Client: The target is Nodulation protein S from Sinorhizobium fredii.

Target sequence: MCKSLCRSVHGVSEANLTQVNNYHLLHRELAAEDPWRLDANAFEQERHSQMLRLSLSQGPITNALEVGCAAGAFTEKLAPYCKRLTVIDVVPRAIARTRQRMKESSHINWIVADVRQFSTQQLFDLIVVAEVLYYLEDVAAIRTAVHNLVSMLAPSGHMVFGSAIDANCRRWGHVAGAETVIAMLNETLIEVERLYCRGASVNEDCLLSRFQKSTT

Starting minibinder: GKKVIVRVIPKRDEIPEEEMKKLQEFEDELLEALEKLREEEATSEEVLEVAEKLKKKYEGDLPNFKIKISEIEYDEEED

The two are predicted to dock like this:
Amino acid sequence: MCKSLCRSVHGVSEANLTQVNNYHLLHRELAAEDPWRLDANAFEQERHSQMLRLSLSQGPITNALEVGCAAGAFTEKLAPYCKRLTVIDVVPRAIARTRQRMKESSHINWIVADVRQFSTQQLFDLIVVAEVLYYLEDVAAIRTAVHNLVSMLAPSGHMVFGSAIDANCRRWGHVAGAETVIAMLNETLIEVERLYCRGASVNEDCLLSRFQKSTT
Amino acid sequence: GKKVIVRVIPKRDEIPEEEMKKLQEFEDELLEALEKLREEEATSEEVLEVAEKLKKKYEGDLPNFKIKISEIEYDEEED
Repeated sequence: MCKSLCRSVHGVSEANLTQVNNYHLLHRELAAEDPWRLDANAFEQERHSQMLRLSLSQGPITNALEVGCAAGAFTEKLAPYCKRLTVIDVVPRAIARTRQRMKESSHINWIVADVRQFSTQQLFDLIVVAEVLYYLEDVAAIRTAVHNLVSMLAPSGHMVFGSAIDANCRRWGHVAGAETVIAMLNETLIEVERLYCRGASVNEDCLLSRFQKSTT
Repeated sequence: GKKVIVRVIPKRDEIPEEEMKKLQEFEDELLEALEKLREEEATSEEVLEVAEKLKKKYEGDLPNFKIKISEIEYDEEED
């Protein structure tokens, strides 16, 4: 998912947009001429390093789900550690670009899907979802997505979640961000680590968290 | 730029409810302080000082949590 760099290019032109058009903003951010420059962004590289560390904390990954691939920078880091990887994104261009980037990776299943509606009989021992959920239109939609993701988590699986903080998301015109989603995840999962990441600018402030299934 | 990271890690699976309430107080105060420091345009050194002060304020009440504060320096491509 595009972060502060992409948002700064698009955010000025979208100051007056309502929450109803959040998917429209996402398409514009991903249409930016240089979405691939996310690899060179030090803020994004550190965030992706922490996400990878969290993802690997329970040992080998057999069947992972990545929700939101943007330009594929994190997909490229995660894929070598997964026996199988399913990648979903609601934006067809994001899937197409990431698939092209990863064209030698036969173990990746590419799906254009909305996180609220994605359905599979598979369970995942790792689910990674970062910088996606605040694009949804309201808290109820976010809760639907969270419940859907939790339902696909394998018994010994864990989830790695990341998001800009609530205050940033609301300033950008979204309904909620990291704190809101983490509270929802804590209703059904056990939080085992949280990172408060304060970047060089306010737009980089985010939380990362890892959750495991309850033993009960 | 410089990045400040505060990691909060439980030391065990089950933690007393009273301690969980104290953790929430720490986290709420930390987020409020970080927001205020943005409004004041605080340096990373000032952010670290506030984070360490909050850690010390709460560490006696949070014996089952590890709180790690670190600073990471990176070159940014913001021009």

Consultant: All structures and binding changes here are computed predictions, unconfirmed by measurement.

Client: The first step mutates the binder from V to K at position 8, E to Y at position 76 and E to V at position 77. What happens?

Consultant: Binder V8 pairs its backbone with target R194 and rests against target Y196; neither glutamate has a steady contact. The variant comes out far behind in the prediction, with no reliable placement. A charge at position 8 may disrupt the packing, but no mutation is isolated. The start remains the running best.

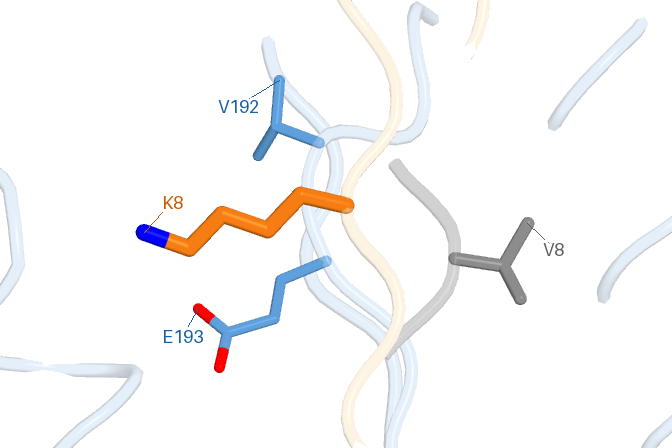
V to K at position 8, with the earlier binder overlaid on the new pose: old side chain gray, new one orange, target V192 and E193 blue. Each close-up shows one of several predicted models, with close polar atoms joined by dashes; the description keeps to bonds found in a majority of the models.

Client: What about E to F at position 27?

Consultant: Binder E27, on the first helix, forms a salt bridge with target R194 and both touches and hydrogen-bonds to target Y196. Predicted binding is about unchanged, so E27 stays. The ring lies against target R194, Y196 and L207, perhaps offsetting the lost polar bonds.

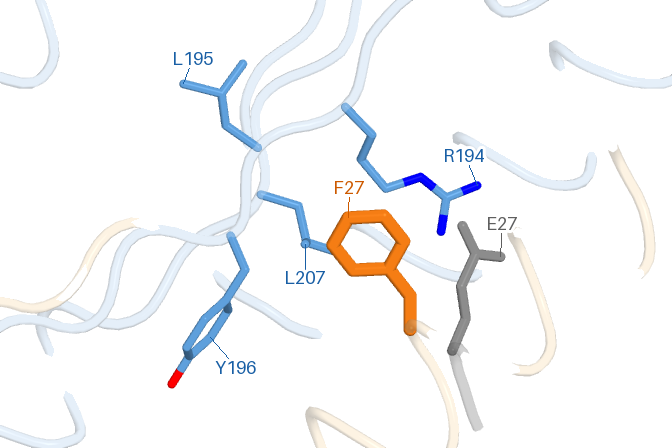
E to F at position 27, with target R194, Y196 and L207.

Client: And R to D at position 38?

Consultant: Binder R38, on that same helix, lies against target R198, S201 and V202, hydrogen-bonds to the backbone of G199, A200 and S201, and forms a salt bridge with D205. The mutation is predicted to diminish binding greatly and is dropped. No dependable pose emerges; aspartate probably fails because it is short, cannot donate those bonds and repels target D205.

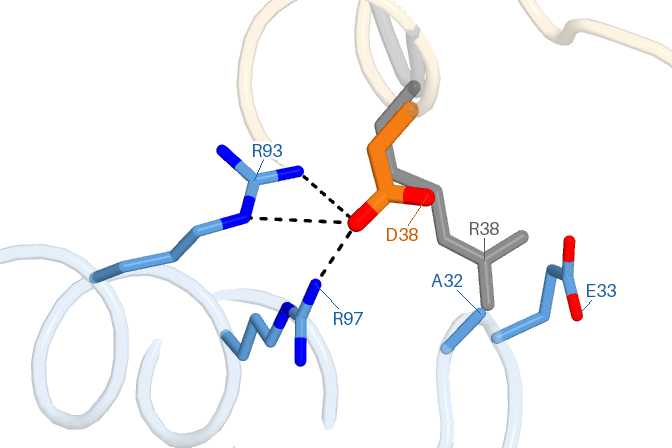
R to D at position 38 in overlay, with target A32, E33, R93 and R97.

Client: Next come V to T at position 6, R to N at position 38 and E to I at position 76.

Consultant: Binder V6 meets target Y196 through backbone and side chain, R38 holds the target loop around G199, and E76 has no regular partner. This set falls far behind in the prediction and is discarded. Its placement is uncertain. Losing R38 is a plausible cause, though the other mutations may contribute.

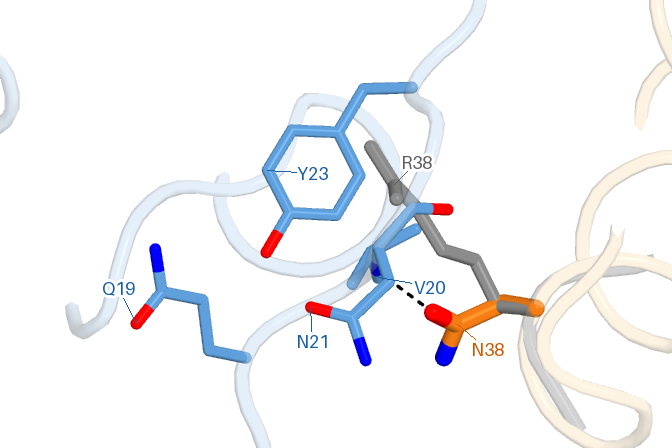
R to N at position 38 in overlay, with target Q19, V20, N21 and Y23.

Client: How does I to R at position 9 fare?

Consultant: Binder I9, on the first strand, touches target E193. Arginine is predicted to boost binding and joins the running best. It keeps that contact, and binder R7 now also presses against E193. Positive charge likely suits this acidic spot, although R9 shows no salt bridge.

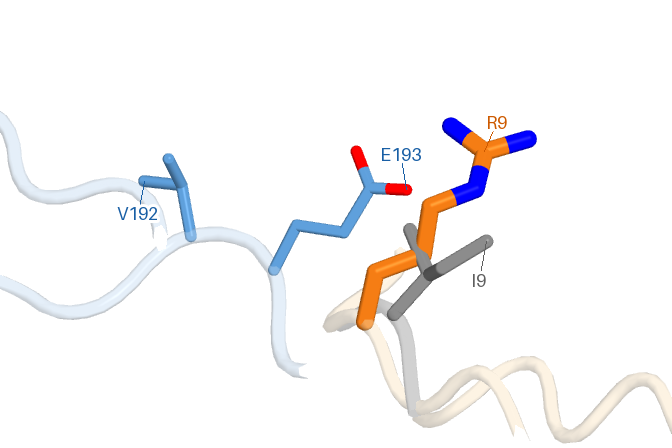
I to R at position 9, with target V192 and E193.

Client: What about V to I at position 4, R to I at position 9 and I to V at position 69?

Consultant: Binder V4 pairs its backbone with target R198, R9 touches target E193, and I69 makes no lasting contact. The combination comes out behind in the prediction and is dropped. The replacements keep the same partners, but binder R7 loses its packing with E193. Undoing the previous gain probably matters.

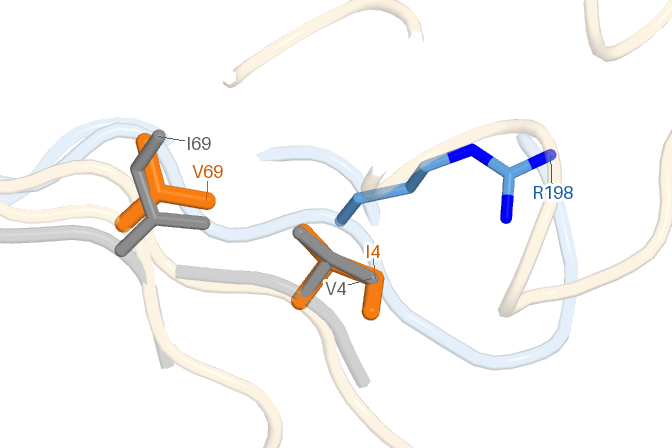
V to I at position 4 and I to V at position 69, with target R198.

Client: And V to E at position 4, R to E at position 38 and D to E at position 75?

Consultant: Binder V4 pairs with target R198, R38 bridges to target D205, and D75 grazes target A42. Together the mutations are predicted to diminish binding sharply, and none is kept. The binder finds no convincing position. Reversing the charge at 38 is a likely cause, though not isolated here.

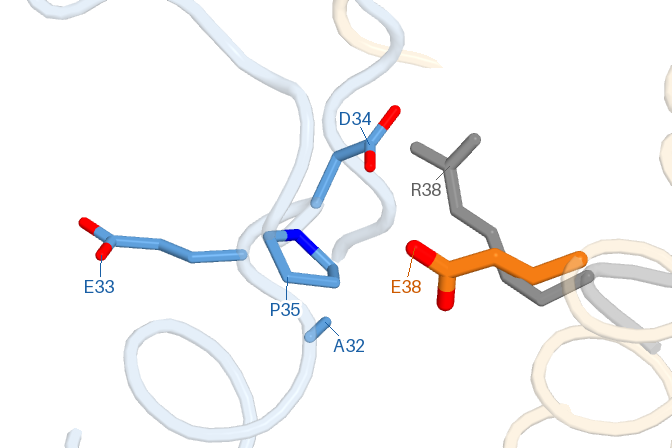
R to E at position 38 in overlay, with target A32, E33, D34 and P35.

Client: What does K to M at position 3 do?

Consultant: Binder K3, early in the first strand, lies against target F43, E46 and C197. Methionine comes out far ahead in the prediction and enters the running best. It keeps those neighbors and adds target G199, while the backbone of binder A42 gains a hydrogen bond to target R198. This partly hydrophobic site seems to prefer an uncharged chain, despite the nearby glutamate.

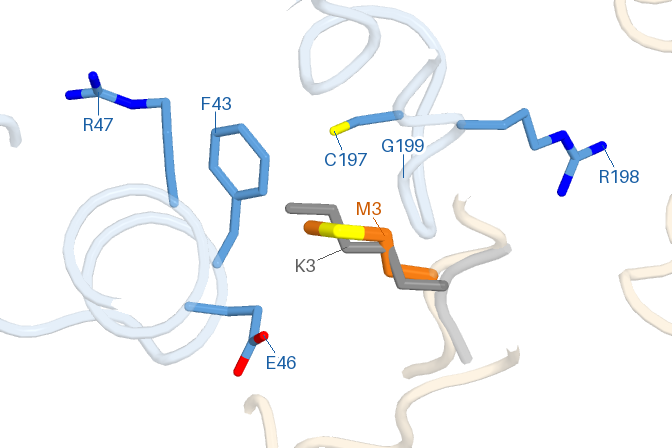
K to M at position 3, with target F43, E46, C197 and G199.

Client: How about E to Y at position 27?

Consultant: Binder E27 still links target R194 and Y196. Tyrosine is predicted to diminish binding, so glutamate stays. The ring touches only R194, and binder M3 loses target C197 and G199. Unlike phenylalanine, tyrosine gives up the polar bonds without retaining Y196, which may explain the difference.

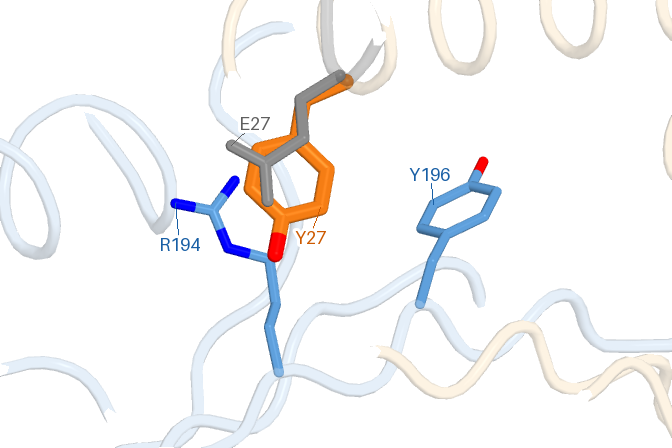
E to Y at position 27, with target R194 and Y196.

Client: And R to Q at position 7?

Consultant: Binder R7 contacts target L195 and forms a salt bridge with E193, but sits near the target's positive R53. The prediction comes out about level, and R7 stays. Glutamine touches and hydrogen-bonds to E193, so relief from repulsion may balance the lost bridge.

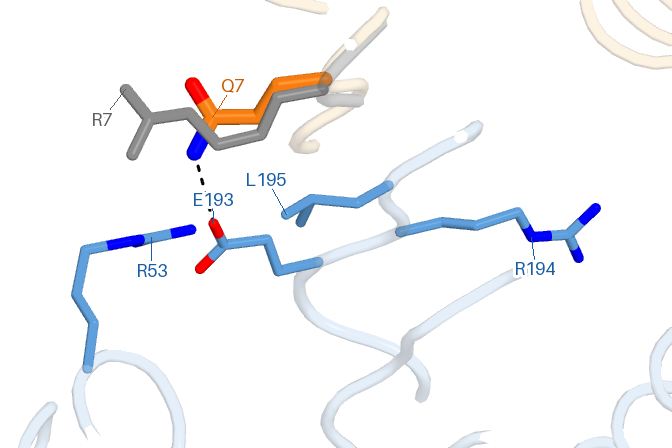
R to Q at position 7, with target R53, E193 and L195.

Client: What happens with I to H at position 72?

Consultant: Binder I72, on the second strand, rests on target E46. Histidine lands behind in the prediction and is dropped. It still touches E46, but binder M3 loses target G199 and binder A42 loses its bond to target R198. The polar ring may fit less comfortably, unsettling nearby contacts.

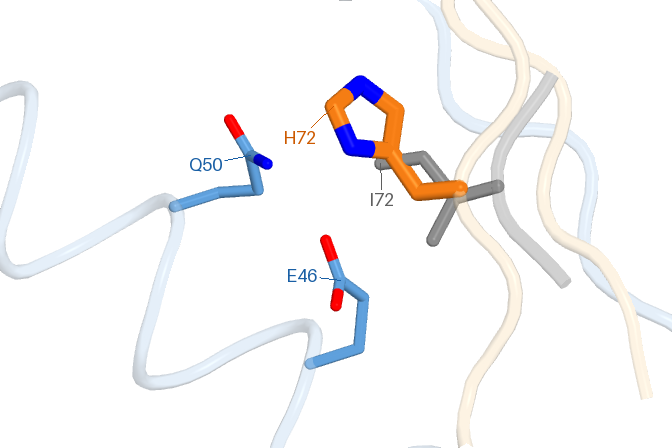
I to H at position 72, with target E46 and Q50.

Client: And L to M at position 34?

Consultant: Binder L34, on the first helix, only brushes target Y196 and R198. The mutation is predicted to diminish binding, so leucine stays. Methionine leans on R198, whose bond to binder A42 disappears. Crowding is possible, but with other contacts gained, the cause is unclear.

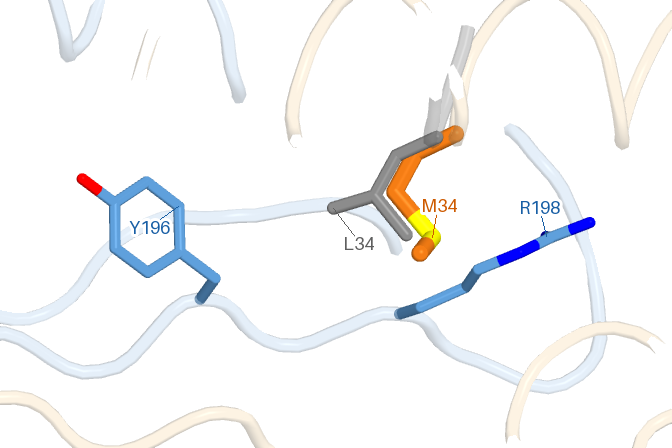
L to M at position 34, with target Y196 and R198.

Client: The next step combines V to I at position 8, P to R at position 10 and L to T at position 31.

Consultant: Binder V8 pairs with target R194 and, like L31, touches target Y196; P10 rests on target V192. The trio comes out ahead in the prediction and becomes the running best. Binder I8 keeps valine's contacts, while R10 touches target I190 and V192 and adds a backbone hydrogen bond with V192. At target Y196, binder T31 makes only faint contact, L34 gains packing and V6 loses it. Proline lacks a backbone NH, so replacing it may extend the strand pairing, though no single mutation can take the credit.

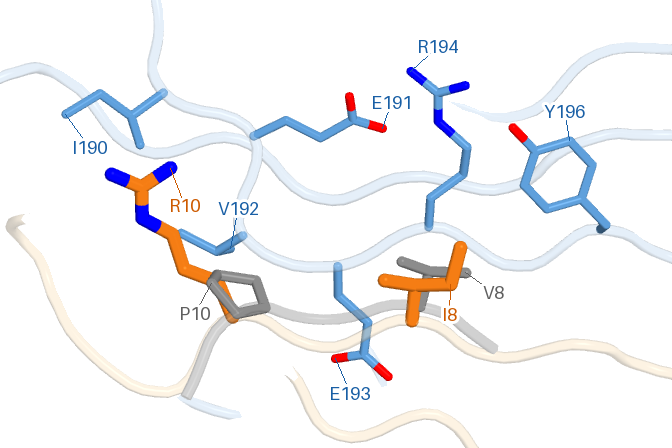
V to I at position 8 and P to R at position 10, with target I190, V192, R194 and Y196.

Client: What about R to M at position 10?

Consultant: Binder R10 touches target I190 and pairs with V192. Predicted binding holds about steady, and R10 stays. Methionine preserves both interactions, suggesting that the charge matters little.

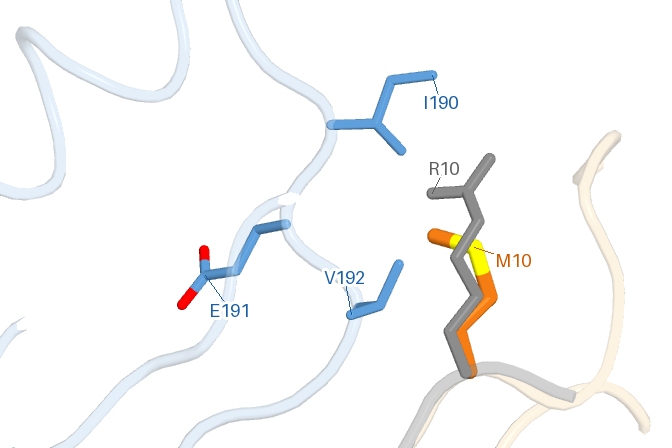
R to M at position 10, with target I190, E191 and V192.

Client: And V to L at position 6, R to N at position 9 and R to K at position 38?

Consultant: Binder V6 pairs with target Y196, R9 touches target E193, and R38 grips the target's G199 loop and D205. This set is predicted to diminish binding and is left out. Binder L6 adds packing against Y196, and N9 hydrogen-bonds to E193. Binder K38 keeps the salt bridge but loses target S201. Lysine may only partly replace arginine's branched set of hydrogen-bond donors, though the other mutations could also be responsible.

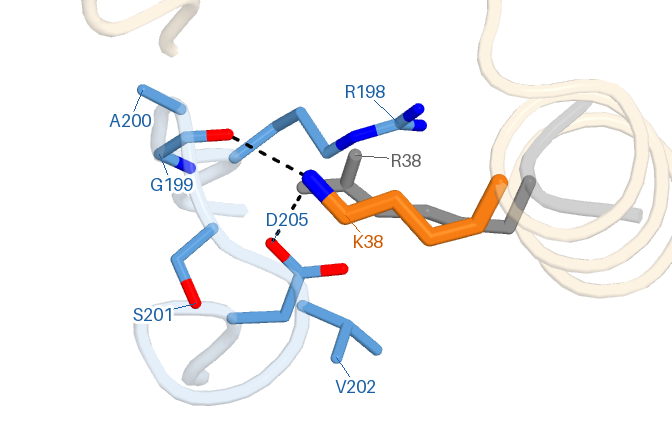
R to K at position 38, with target R198, G199, S201 and D205.

Client: How does R to K at position 10 compare?

Consultant: Binder R10 sits against target I190 and V192. The prediction is roughly a tie, leaving the running best as it is. Lysine loses I190 but keeps the packing and backbone bond with V192, which probably matter more.

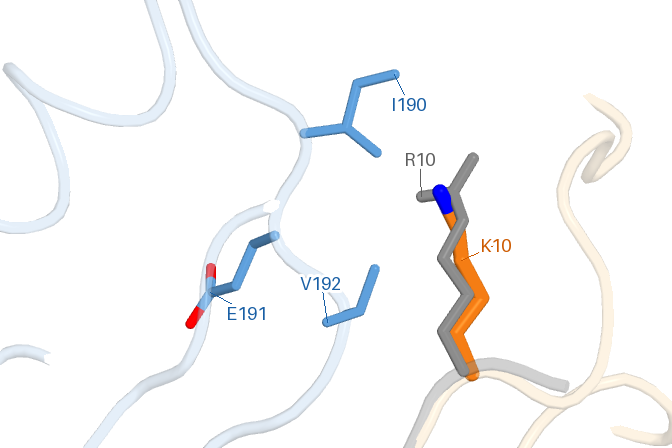
R to K at position 10, with target I190, E191 and V192.

Client: And I to Y at position 8?

Consultant: Binder I8 pairs with target R194 and touches Y196. Little change in binding is predicted, so I8 stays. Tyrosine keeps the backbone bond and shifts its packing to R194. Binder E27 loses target Y196 while R9 gains a salt bridge with target E193, changes that may cancel.

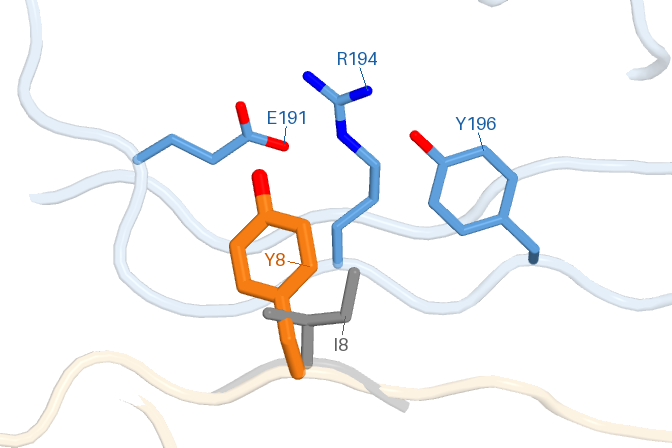
I to Y at position 8, with target E191, R194 and Y196.

Client: What about V to I at position 4, E to F at position 27 and S to D at position 44?

Consultant: Binder V4 pairs with target R198, S44 skims that same residue, and E27 links target R194 and Y196. The variant comes out about even in the prediction and is not adopted. Binder I4 keeps the backbone bond, F27 covers R194 and Y196, and D44 has no steady partner. Ring packing may again substitute for polar bonds.

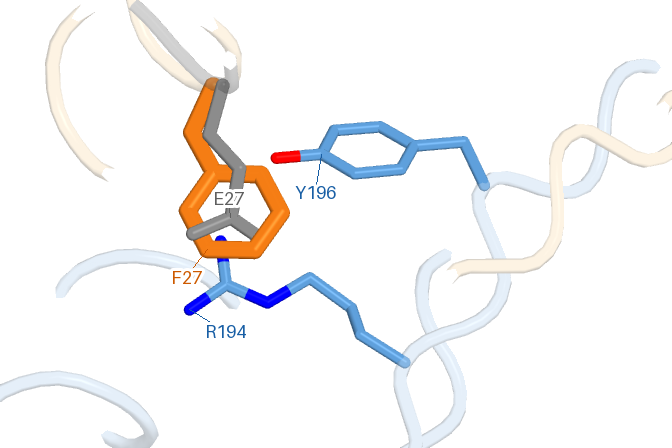
E to F at position 27, with target R194 and Y196.

Client: Which design is best overall?

Consultant: The one carrying K to M at position 3, V to I at position 8, I to R at position 9, P to R at position 10 and L to T at position 31. It comes out far ahead of the start in the prediction, with a confidently modelled interface.

Final sequence: GKMVIVRIRRKRDEIPEEEMKKLQEFEDELTEALEKLREEEATSEEVLEVAEKLKKKYEGDLPNFKIKISEIEYDEEED

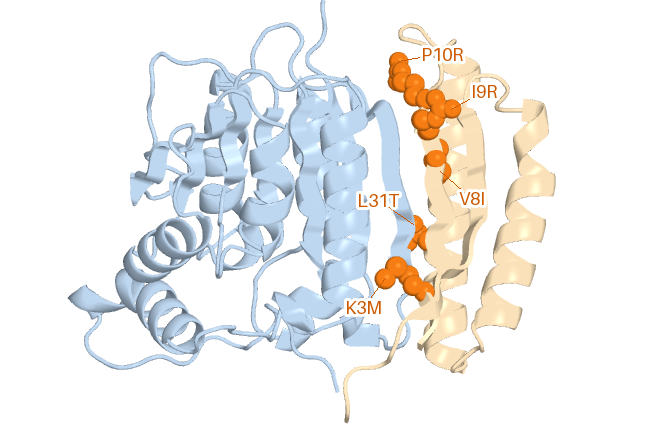
The final complex, target pale blue and binder pale orange, with side chains that differ from the start as orange spheres.

Client: So what does this target want from a binder?

Consultant: The predictions favor a strand whose positions 2, 4, 6, 8 and 10 pair backbone to backbone with target A200, R198, Y196, R194 and V192. Along it, they favor methionine at 3, beside target F43 and C197, and arginine at 9, beside target E193. Position 7 accepts arginine or glutamine, 8 isoleucine or tyrosine, and 10 arginine, methionine or lysine.

On the first helix, they favor arginine at 38 to hold the target loop and D205, glutamate or phenylalanine at 27, and leucine at 34 near target Y196. They disfavor tyrosine at 27, methionine at 34, histidine in place of isoleucine at 72, possibly proline at 10 and lysine at 8, and above all an acidic residue at 38.